A proline, set between a histidine and a glycine, marks the loop that an antibody Fv grips on a DUF2690 domain-containing protein from Streptomyces. The site continues onto the neighbouring strands. All structures and binding effects here are computed predictions, not experimental findings.

Target sequence: DLERRVNLRLRRQVLLLCAAMVTPAAVVHASRTTASQPAARPPVCTLRSCEGRNPRTTACEDPVTTASHTAADGARLEIRLSPSCRAGWIRAWPTHPGFGIEITGPDARPQSAVEGARPAGGEVTTTTMIAAPHPGSLRACYYPSLGHPGRECFYGTRAP

Starting antibody: VH: QVQLQQSGPEVVKPGASVKMSCKASGYTSTEDPMHWVRQKPGQGLDWIGYISFDNGYPDYDEKFKGKATLTSDTSTSTAYMELSSLRSEDTAVYYCARLYFNRKKRTLLMYWGQGTLVTVSS VL: DIVMTQSPDSLAVSLGERVTMNCKSSQSLYLLYKGEDALAWYQQKPGQSPKLLIYWASKRASGVPDRFSGSGSGTDFTLTISSVQAEDVAVYYCQQLHDYWTFGGGTKLEIK

The two are predicted to dock like this:
């Protein structure tokens, strides 16, 4: 996974930098030689400008899971959030074809929904992104199929 | 062709229980649950609940919890409903029904059993 | 629970007349992931099981005559019979499939 590869490289870079910090230096000027952290790069989109974008191909590199749900039919769902992009979406692992997933912001806006077929090999299904100014107000709903009429909804909350 | 065959009529006394069946034949799928619907004489349709053949979990409309118990036997494609503590107001026809969505044609089909008349009489 | 309300409770019309009957839900029946309203209409003749007429609010089920049509969206739906025939004497039910199932109370159609 790309996220694990990036984290592994960052850890190695930090270790190498720490080894170079062991020098006896002139007392007065040592404090002025400390390098500043590079400025954080701006996100590729935020809030409204993320809407409708595919989370798998949009470089919101900080996604976290804020809520998880296991449906009565065994499907698993997650509300995903990028704090930097301030956008949310659903990831789902359904058990039946013909399911639906829907993510909704406050007052039923903004929304994204997908009807999916169960792919071979258990591939994940996602919605597109919606703006998430208030992550705890994101609601995810799962529709198992037309024959199983009960929907199951849950809200984004703090990480466990 | 899909057919839903229900068990025959029942005449019982107040306080008794009855268990009825609904057998699916023809095109059978474990993904399509069996629904149950009550119709009292001269009245409309009341959804009771459903049971899924693939996991055996039932779900009920609130007013039938404790009155109806739904079970299934996947090996015979048969769903069952037991009604307990019967009273005269439980006299009704009880239907089973199954919804099928043809994904290729994008058409929806609804199959209904012929109904089981339960008469509760002193 | 989504409540379904039908009106009128009954109506009597002459053969060949156009008939409309209404169904109102307490919440929107629109399913965003389907792009459709989860509303169906059934016909039930005396002594028979219900028969599906209309699904997705406006799509005729297989074998249903063209004189039956459904319309509406969101919370307000209409079943229309363009030219009533003797065989149309029945009770008509709407049903929501948005969250569990709920049926309306029915509209009884009679011929004068």
């Amino acid at each position: 996974d790309l996220e694990r590869r990036v984290n592994l490289r960052l850890r190695r870079q930090v270790l190498l930098l720490c080894a170079a910090m062991v020098t006896p230096a002139a007392v007065v000027h040592a404090s002025r030689t400390t390098a500043s952290q590079p400025a954080a790069r701006p996100p590729v989109c935020t809030l409204r400008s993320c809407e409708g974008r595919n989370p798998r191909t949009t470089a919101c590199e900080d996604p976290v899971t804020t809520a998880s749900h296991t449906a009565a039919d065994g499907a698993r769902l997650e509300i995903r959030l990028s704090p930097s992009c301030r956008a949310g979406w659903i990831r789902a692992w359904p058990t039946h074809p013909g399911f639906g997933i829907e993510i909704t912001g406050p007052d039923a806006r903004p929304q994204s929904a997908v009807e999916g077929a169960r792919p071979a090999g258990g591939e994940v299904t996602t919605t597109t992104m919606i703006a998430a100014p208030h992550p705890g107000s994101l609601r995810a709903c799962y529709y198992p199929s037309l024959g199983h009429p009960g929907r199951e909804c849950f809200y984004g909350t703090r990480a466990p | 062709q899909v057919q839903l065959q229900q068990s025959g009529p029942e005449v019982v006394k107040p306080g008794a229980s009855v268990k009825m069946s609904c057998k699916a034949s023809g095109y059978t799928s474990t993904e399509d649950p069996m629904h149950w619907v009550r119709q009292k004489p001269g009245q409309g349709l009341d959804w009771i609940g459903y049971i899924s053949f693939d996991n055996g979990y039932p779900d009920y409309d609130e007013k039938f919890k404790g009155k109806a118990t739904l079970t299934s036997d996947t090996s015979t494609s048969t769903a069952y409903m037991e009604l307990s503590s019967l009273r005269s107001e439980d006299t009704a026809v009880y239907y089973c029904a199954r919804l099928y969505f043809n994904r290729k044609k994008r058409t929806l089909l609804m199959y209904w059993g012929q109904g089981t008349l339960v008469t509760v009489s002193s | 629970d989504i409540v379904m309300t039908q009106s009128p409770d009954s109506l009597a019309v002459s053969l060949g007349e156009r008939v409309t009957m209404n169904c109102k839900s307490s919440q929107s029946l629109y399913l965003l992931y389907k792009g459709e309203d989860a509303l169906a209409w059934y016909q039930q003749k005396p002594g028979q099981s219900p028969k599906l007429l209309i699904y997705w609010a406006s799509k005729r089920a297989s074998g249903v005559p063209d004189r039956f049509s459904g319309s509406g969206s969101g919370t307000d739906f209409t079943l229309t019979i363009s030219s009533v025939q003797a065989e149309d004497v029945a009770v008509y039910y709407c049903q929501q499939l948005h969250d569990y199932w709920t049926f309306g109370g029915g509209t009884k159609l009679e011929i004068k």

Numbering runs sequentially along each chain. Antibody residues are labelled VH or VL, and unlabelled residues belong to the target. Each variant is made from the current lead, at first the starting antibody, and compared with it.

## VL position 34

Q: VL Lys34 forms a salt bridge with Glu115 and lies against Leu146. After VL p.Lys34Leu, is the antibody predicted to attach better?

A: No, it is predicted to attach far less well, and the substitution is dropped. No reliable bound arrangement emerges. Leucine could suit Leu146 but cannot pair with a carboxylate, so the lost salt bridge is the likely cause.

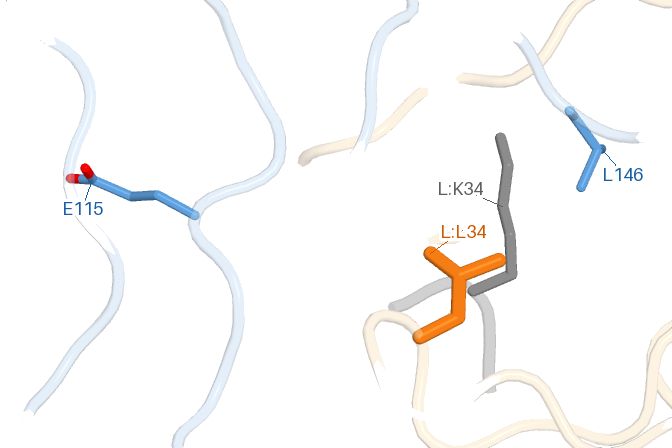
VL p.Lys34Leu near Glu115 and Leu146, with the old side chain gray, the new one orange and target residues blue. Each close-up shows one of several predicted models, with close polar atoms joined by dashes; some don't hold up in repeat predictions, and the text doesn't count them.

## VH 55 and VL 32

Q: VH Asn55 grazes Ala72 and Asp73, while VL Leu32 rests on Gln111 and Ala113. Could VH p.Asn55Tyr + VL p.Leu32Arg boost predicted binding?

A: No, it likely reduces binding sharply, and the lead stands. The complex cannot be modelled with confidence. A long, charged arginine may fit poorly where leucine lay against a strand, but the bulky tyrosine could also be responsible.

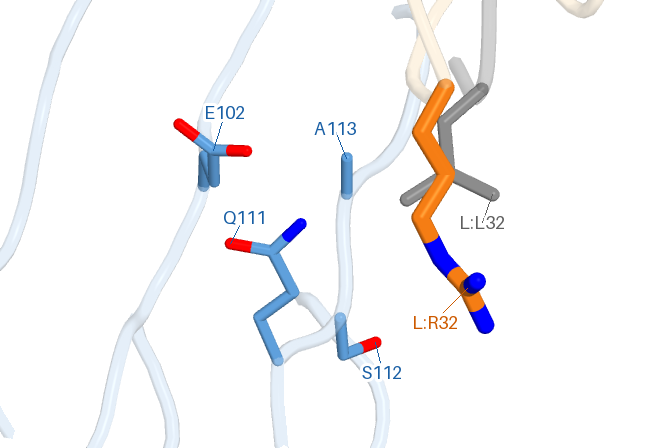
VL p.Leu32Arg near Glu102, Gln111, Ser112 and Ala113.

## VL position 31

Q: VL Leu31, in CDR-L1, leans on Tyr143. Would VL p.Leu31Ile disrupt modelled binding?

A: Yes, binding is predicted to suffer severely, so leucine stays. The variant finds no convincing placement. Isoleucine is similarly hydrophobic but branches closer to the backbone, which suggests that shape matters here.

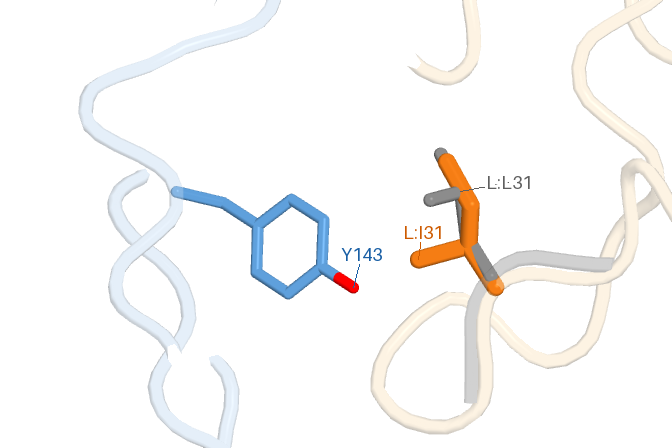
VL p.Leu31Ile near Tyr143, with the variant laid onto the earlier design's pose.

## VH position 33

Q: VH Pro33, in CDR-H1, sits against Gly147 and His148. Is attachment expected to improve with VH p.Pro33His?

A: No, it is expected to be much weaker, and proline is kept. The binding geometry becomes uncertain. A compact, rigid proline probably lets the target loop approach more closely than a larger, polar side chain does.

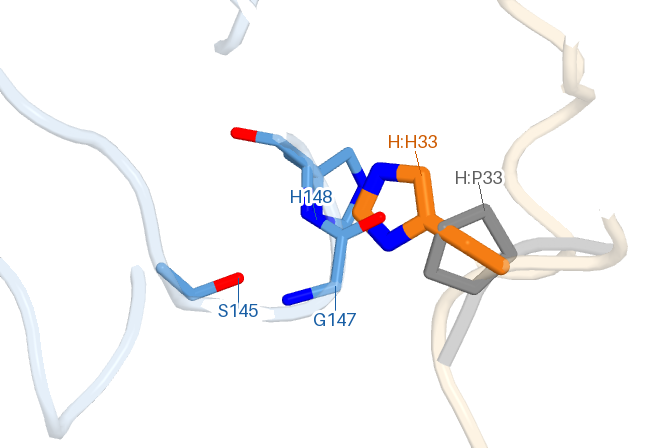
VH p.Pro33His near Ser145, Gly147 and His148, with the variant laid onto the earlier design's pose.

## VH 57 and 105

Q: VH Tyr57 only brushes Ala72, and VH Lys105 has no lasting target contact. Could VH p.Tyr57Lys + VH p.Lys105Thr raise predicted affinity?

A: Yes, it likely boosts binding, and this variant becomes the current lead. Neither new residue touches the target consistently, so the contacts explain neither the gain nor which substitution supplies it.

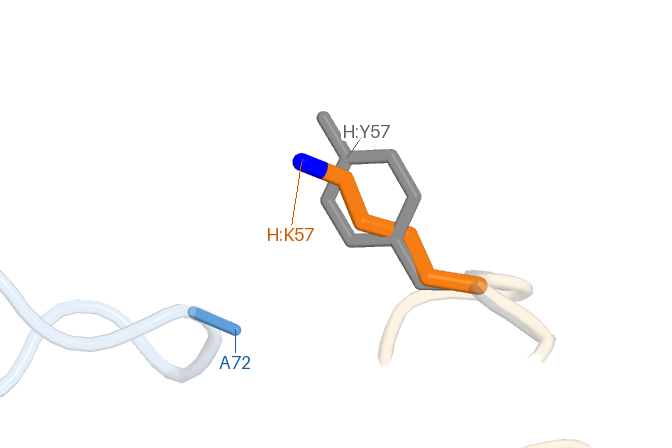
VH p.Tyr57Lys near Ala72.

## VH 52 and 101

Q: In the current lead, VH Ser52 just reaches His148 and VH Phe101 lies on Leu146. Would VH p.Ser52Asp + VH p.Phe101Tyr disrupt predicted binding?

A: No, it enhances modelled binding, and both are carried forward. VH Asp52 presses against His148 and hydrogen-bonds to it, while VH Tyr101 keeps the Leu146 contact. A backbone hydrogen bond between VL Tyr100 and Pro149 is lost. A carboxylate is a plausible partner for histidine, though the gain cannot be assigned to either substitution alone.

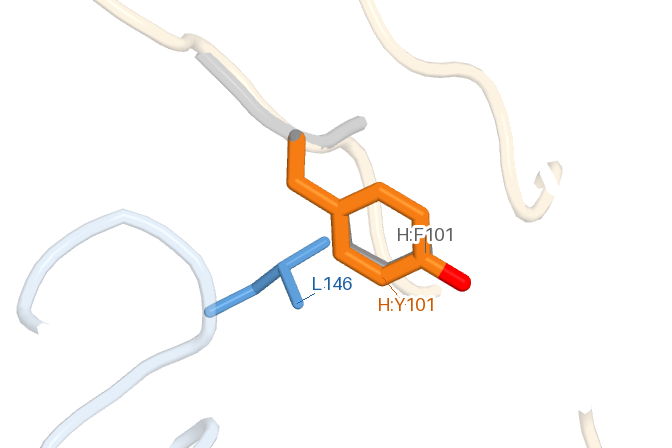
VH p.Phe101Tyr near Leu146.

## VH 35 and VL 33

Q: VH His35 hydrogen-bonds to the Gly147 backbone and touches Pro149. VL Tyr33 covers Phe99, Gly100, Glu115 and Tyr143. Does the modelled antibody attach better after VH p.His35Tyr + VL p.Tyr33Trp?

A: No, predicted attachment is far poorer, and neither is kept. Both new residues retain the old contacts, VL Trp33 adds Ser145 and Leu146, and VL Asp99 reaches Arg151. These contacts do not explain the loss, although the larger rings may strain the fit.

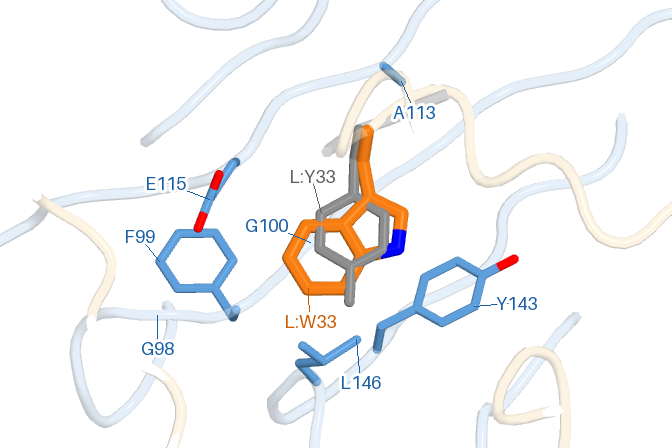
VL p.Tyr33Trp near Phe99, Gly100, Glu115, Tyr143 and Leu146.

## VH 50 and VL 33

Q: VH Tyr50 lies against His148 and Pro149, and VL Tyr33 spans Phe99, Gly100, Glu115 and Tyr143. Could VH p.Tyr50His + VL p.Tyr33Phe strengthen computed binding?

A: No, it likely weakens binding greatly, so both tyrosines remain. VH His50 keeps Pro149 but loses His148, and VL Phe33 shifts from Phe99 toward Ala113 and Val114. A new salt bridge from VH Arg103 to Glu115 does not compensate. Either the smaller ring at VH 50 or the missing hydroxyl at VL 33 could be to blame.

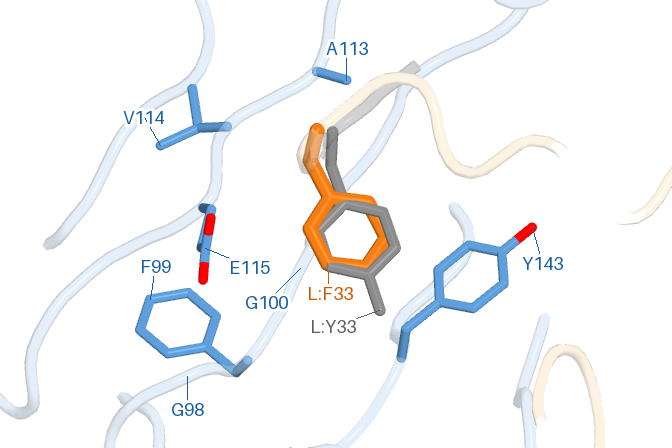
VL p.Tyr33Phe near Phe99, Gly100, Ala113, Val114, Glu115 and Tyr143.

## VL position 98

Q: VL His98, in CDR-L3, makes no persistent contact with the target. Would VL p.His98Glu disrupt modelled binding?

A: No, it is predicted to enhance binding and gives the new lead. VL Glu98 forms a salt bridge with Arg151 and a hydrogen bond with Tyr143. VL Gln27 also gains a hydrogen bond to Arg151, and the VL Leu32 backbone gains one to Glu102, while VH loses some packing at Gly147 and His148. The acid probably helps by anchoring a polar network around the target's arginine.

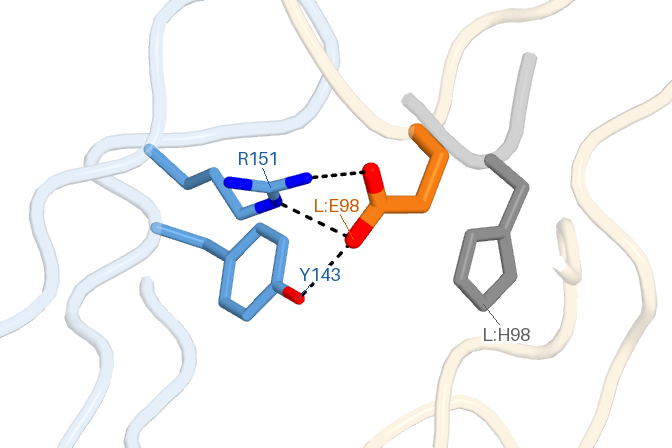
VL p.His98Glu near Tyr143 and Arg151.

## VL position 99

Q: VL Asp99 now forms a salt bridge with Arg151 and hydrogen-bonds to its backbone. Is the antibody expected to attach better with VL p.Asp99Lys?

A: No, it is expected to attach far less well, and aspartate stays. The lysine puts a positive charge beside Arg151, and the hydrogen bonds from VL Gln27 to Arg151 and VL Glu98 to Tyr143 disappear. Repulsion probably unsettles the surrounding network.

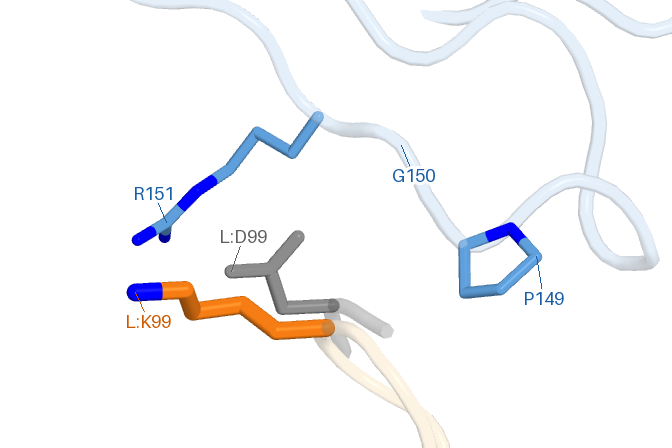
VL p.Asp99Lys near Pro149, Gly150 and Arg151.

## VH 57 and VL 100

Q: VH Lys57 skims Ala72 in the current lead, and VL Tyr100 rests on Pro149 and Gly150. Could VH p.Lys57His + VL p.Tyr100Phe boost predicted binding?

A: No, binding likely stays level, and the lead is unchanged. VH His57 has no regular contact, while VL Phe100 keeps both partners. This suggests that the ring does the packing at VL 100 and that the hydroxyl adds little.

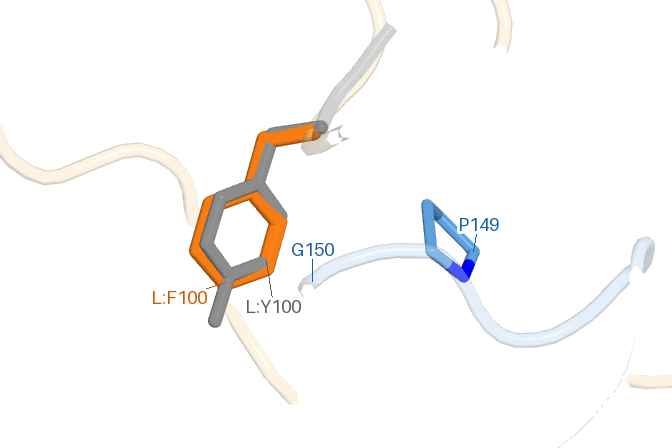
VL p.Tyr100Phe near Pro149 and Gly150.

## VL 33 and 97

Q: VL Tyr33 touches Phe99, Gly100, Glu102, Glu115 and Tyr143, and its backbone hydrogen-bonds to Glu102. VL Leu97 is at the fringe of Leu146. Would VL p.Tyr33Asn + VL p.Leu97Ile disrupt computed binding?

A: Yes, the predicted disruption is severe, and both are discarded. No dependable complex emerges. Asparagine probably cannot cover the surface that tyrosine does, though the isoleucine may contribute to the loss.

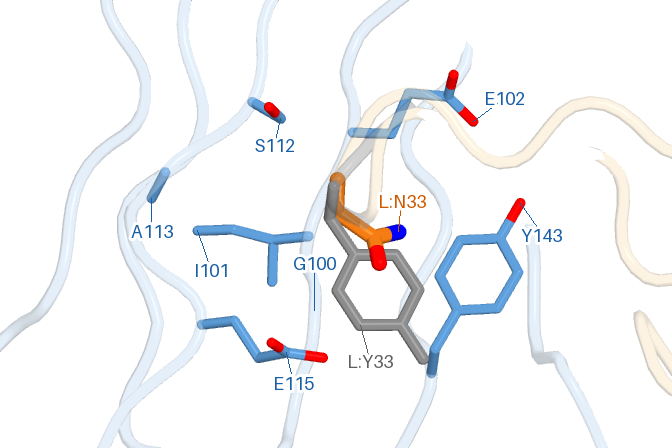
VL p.Tyr33Asn near Gly100, Glu102, Glu115 and Tyr143.

## VH position 103

Q: VH Arg103, in CDR-H3, lies against Gly98. Does VH p.Arg103Gly improve predicted attachment?

A: No, the modelled antibody attaches less well, so arginine stays. The glycine makes no stable contact, and VL Glu98 loses its hydrogen bond to Tyr143. The long side chain probably helps steady this edge of the interface.

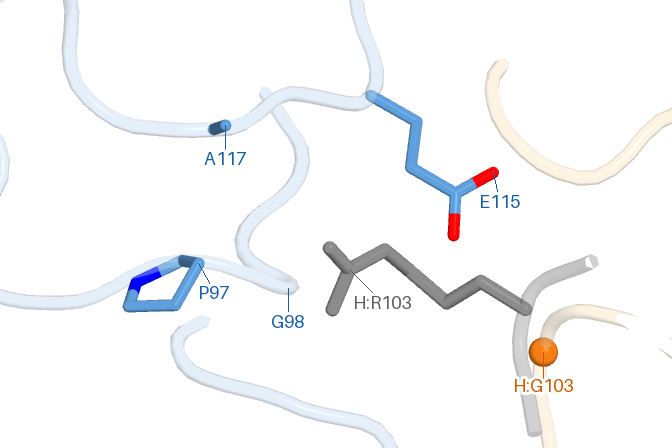
VH p.Arg103Gly near Pro97, Gly98, Glu115 and Ala117.

## VH 33 and VL 101

Q: VH Pro33 meets Gly147 and His148, and VL Trp101 meets Pro149. Could VH p.Pro33Gln + VL p.Trp101Leu raise modelled affinity?

A: No, it likely reduces binding a great deal, and neither is adopted. The antibody cannot be placed reliably. Glutamine may crowd the loop, as histidine seems to, and leucine removes an aromatic face from Pro149. Their effects cannot be separated.

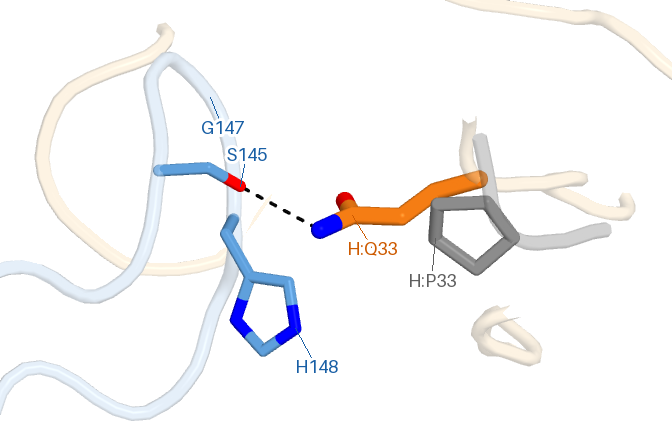
VH p.Pro33Gln near Ser145, Gly147 and His148.

## VH 103 revisited

Q: The current lead still has VH Arg103 against Gly98. Would VH p.Arg103Thr disrupt predicted binding?

A: Yes, computed binding weakens, and the lead holds. Threonine makes only glancing contact with Gly98 and Glu115. Together with the glycine variant, this suggests a need for reach, positive charge or both.

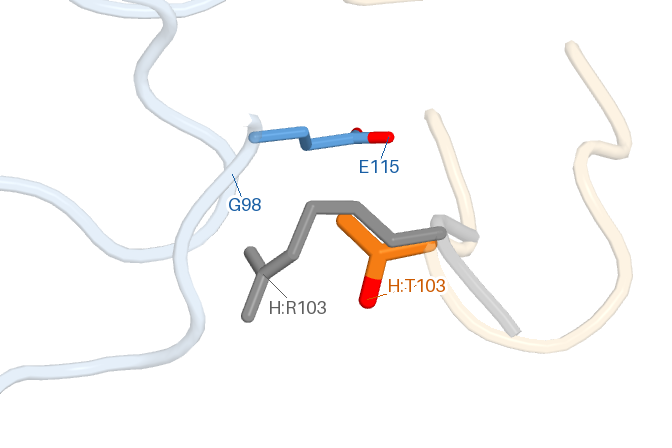
VH p.Arg103Thr near Gly98 and Glu115, with the old binder laid onto the new pose.

## VL 98 revisited

Q: VL Glu98 pairs with Arg151 and hydrogen-bonds to Tyr143. After VL p.Glu98Phe, is the antibody predicted to attach better?

A: No, it is predicted to attach less well, and glutamate is retained. Phenylalanine touches Arg151 but makes neither polar interaction. The hydrogen bonds from VL Gln27 to Arg151 and from the CDR-L1 backbone to Glu102 also go, and new ones to the Pro149 and Gly150 backbone do not compensate. Since glutamate outperforms both histidine and phenylalanine, its charge probably matters more than bulk.

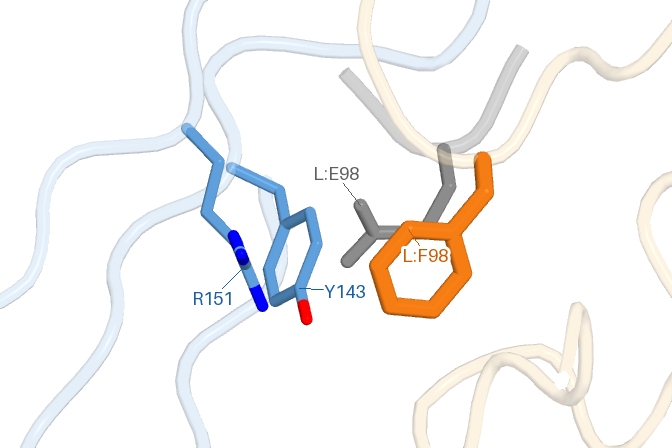
VL p.Glu98Phe near Tyr143 and Arg151.

## VH position 50

Q: VH Tyr50, in CDR-H2, supports His148 and Pro149. Could VH p.Tyr50Ile boost computed binding?

A: No, it likely reduces binding sharply, so tyrosine stays. Isoleucine touches the same residues, but VL Glu98 loses its Tyr143 hydrogen bond and its packing against Arg151, and VL Gln27 lets go of Arg151. Tyrosine's broad ring may hold the loop in position for these VL contacts, which would also fit the variant with histidine here.

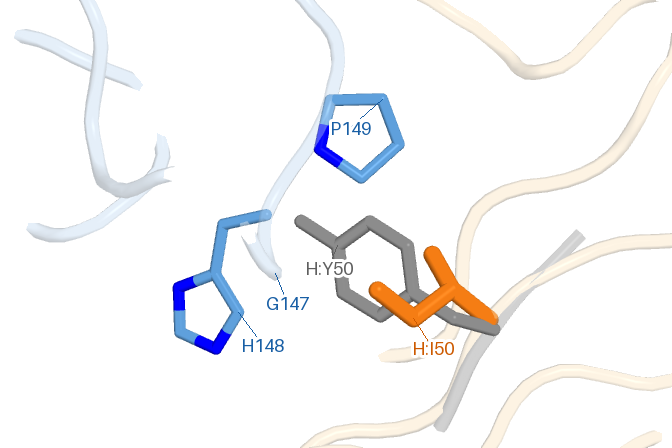
VH p.Tyr50Ile near Gly147, His148 and Pro149.

## What the target wants

The best design overall carries VH p.Ser52Asp + VH p.Tyr57Lys + VH p.Phe101Tyr + VH p.Lys105Thr + VL p.His98Glu. It is predicted to bind far better than the starting antibody, through a confidently modelled interface.

Final antibody: VH: QVQLQQSGPEVVKPGASVKMSCKASGYTSTEDPMHWVRQKPGQGLDWIGYIDFDNGKPDYDEKFKGKATLTSDTSTSTAYMELSSLRSEDTAVYYCARLYYNRKTRTLLMYWGQGTLVTVSS VL: DIVMTQSPDSLAVSLGERVTMNCKSSQSLYLLYKGEDALAWYQQKPGQSPKLLIYWASKRASGVPDRFSGSGSGTDFTLTISSVQAEDVAVYYCQQLEDYWTFGGGTKLEIK

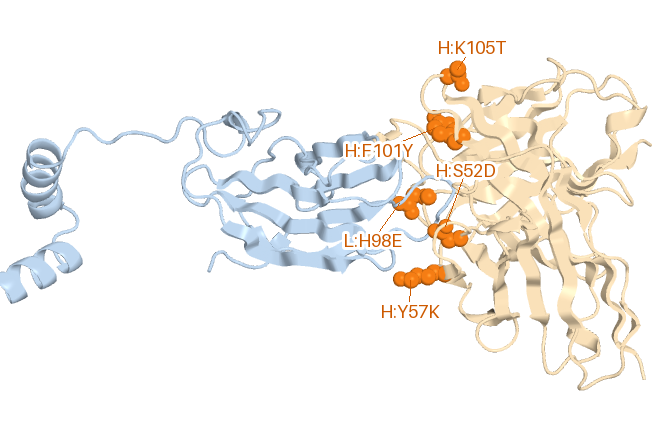
The whole final complex, with the target pale blue, the binder pale orange and side chains that differ from the start as orange spheres.

The predictions favor complementary charges: acids at VL 98 and 99 for Arg151, and lysine at VL 34 for Glu115. Around the loop from Leu146 to Gly150, they favor a compact proline at VH 33 and tyrosine at VH 50. Paired substitutions give less direct support for histidine at VH 35, aspartate at VH 52 and tryptophan at VL 101, while either tyrosine or phenylalanine appears to serve at VL 100.

Across the strands, the predictions favor leucine at VL 31 and the long arginine at VH 103. Leucine at VL 32 and tyrosine at VL 33 also look worth keeping, though they are only ever changed alongside another residue.

The changes to avoid, by these predictions, are a positive charge facing Arg151, loss of either charge pairing, larger side chains at VH 33 and shorter ones at VH 103. Even a conservative swap at a close contact can be costly, and touching more of the target does not ensure better predicted binding.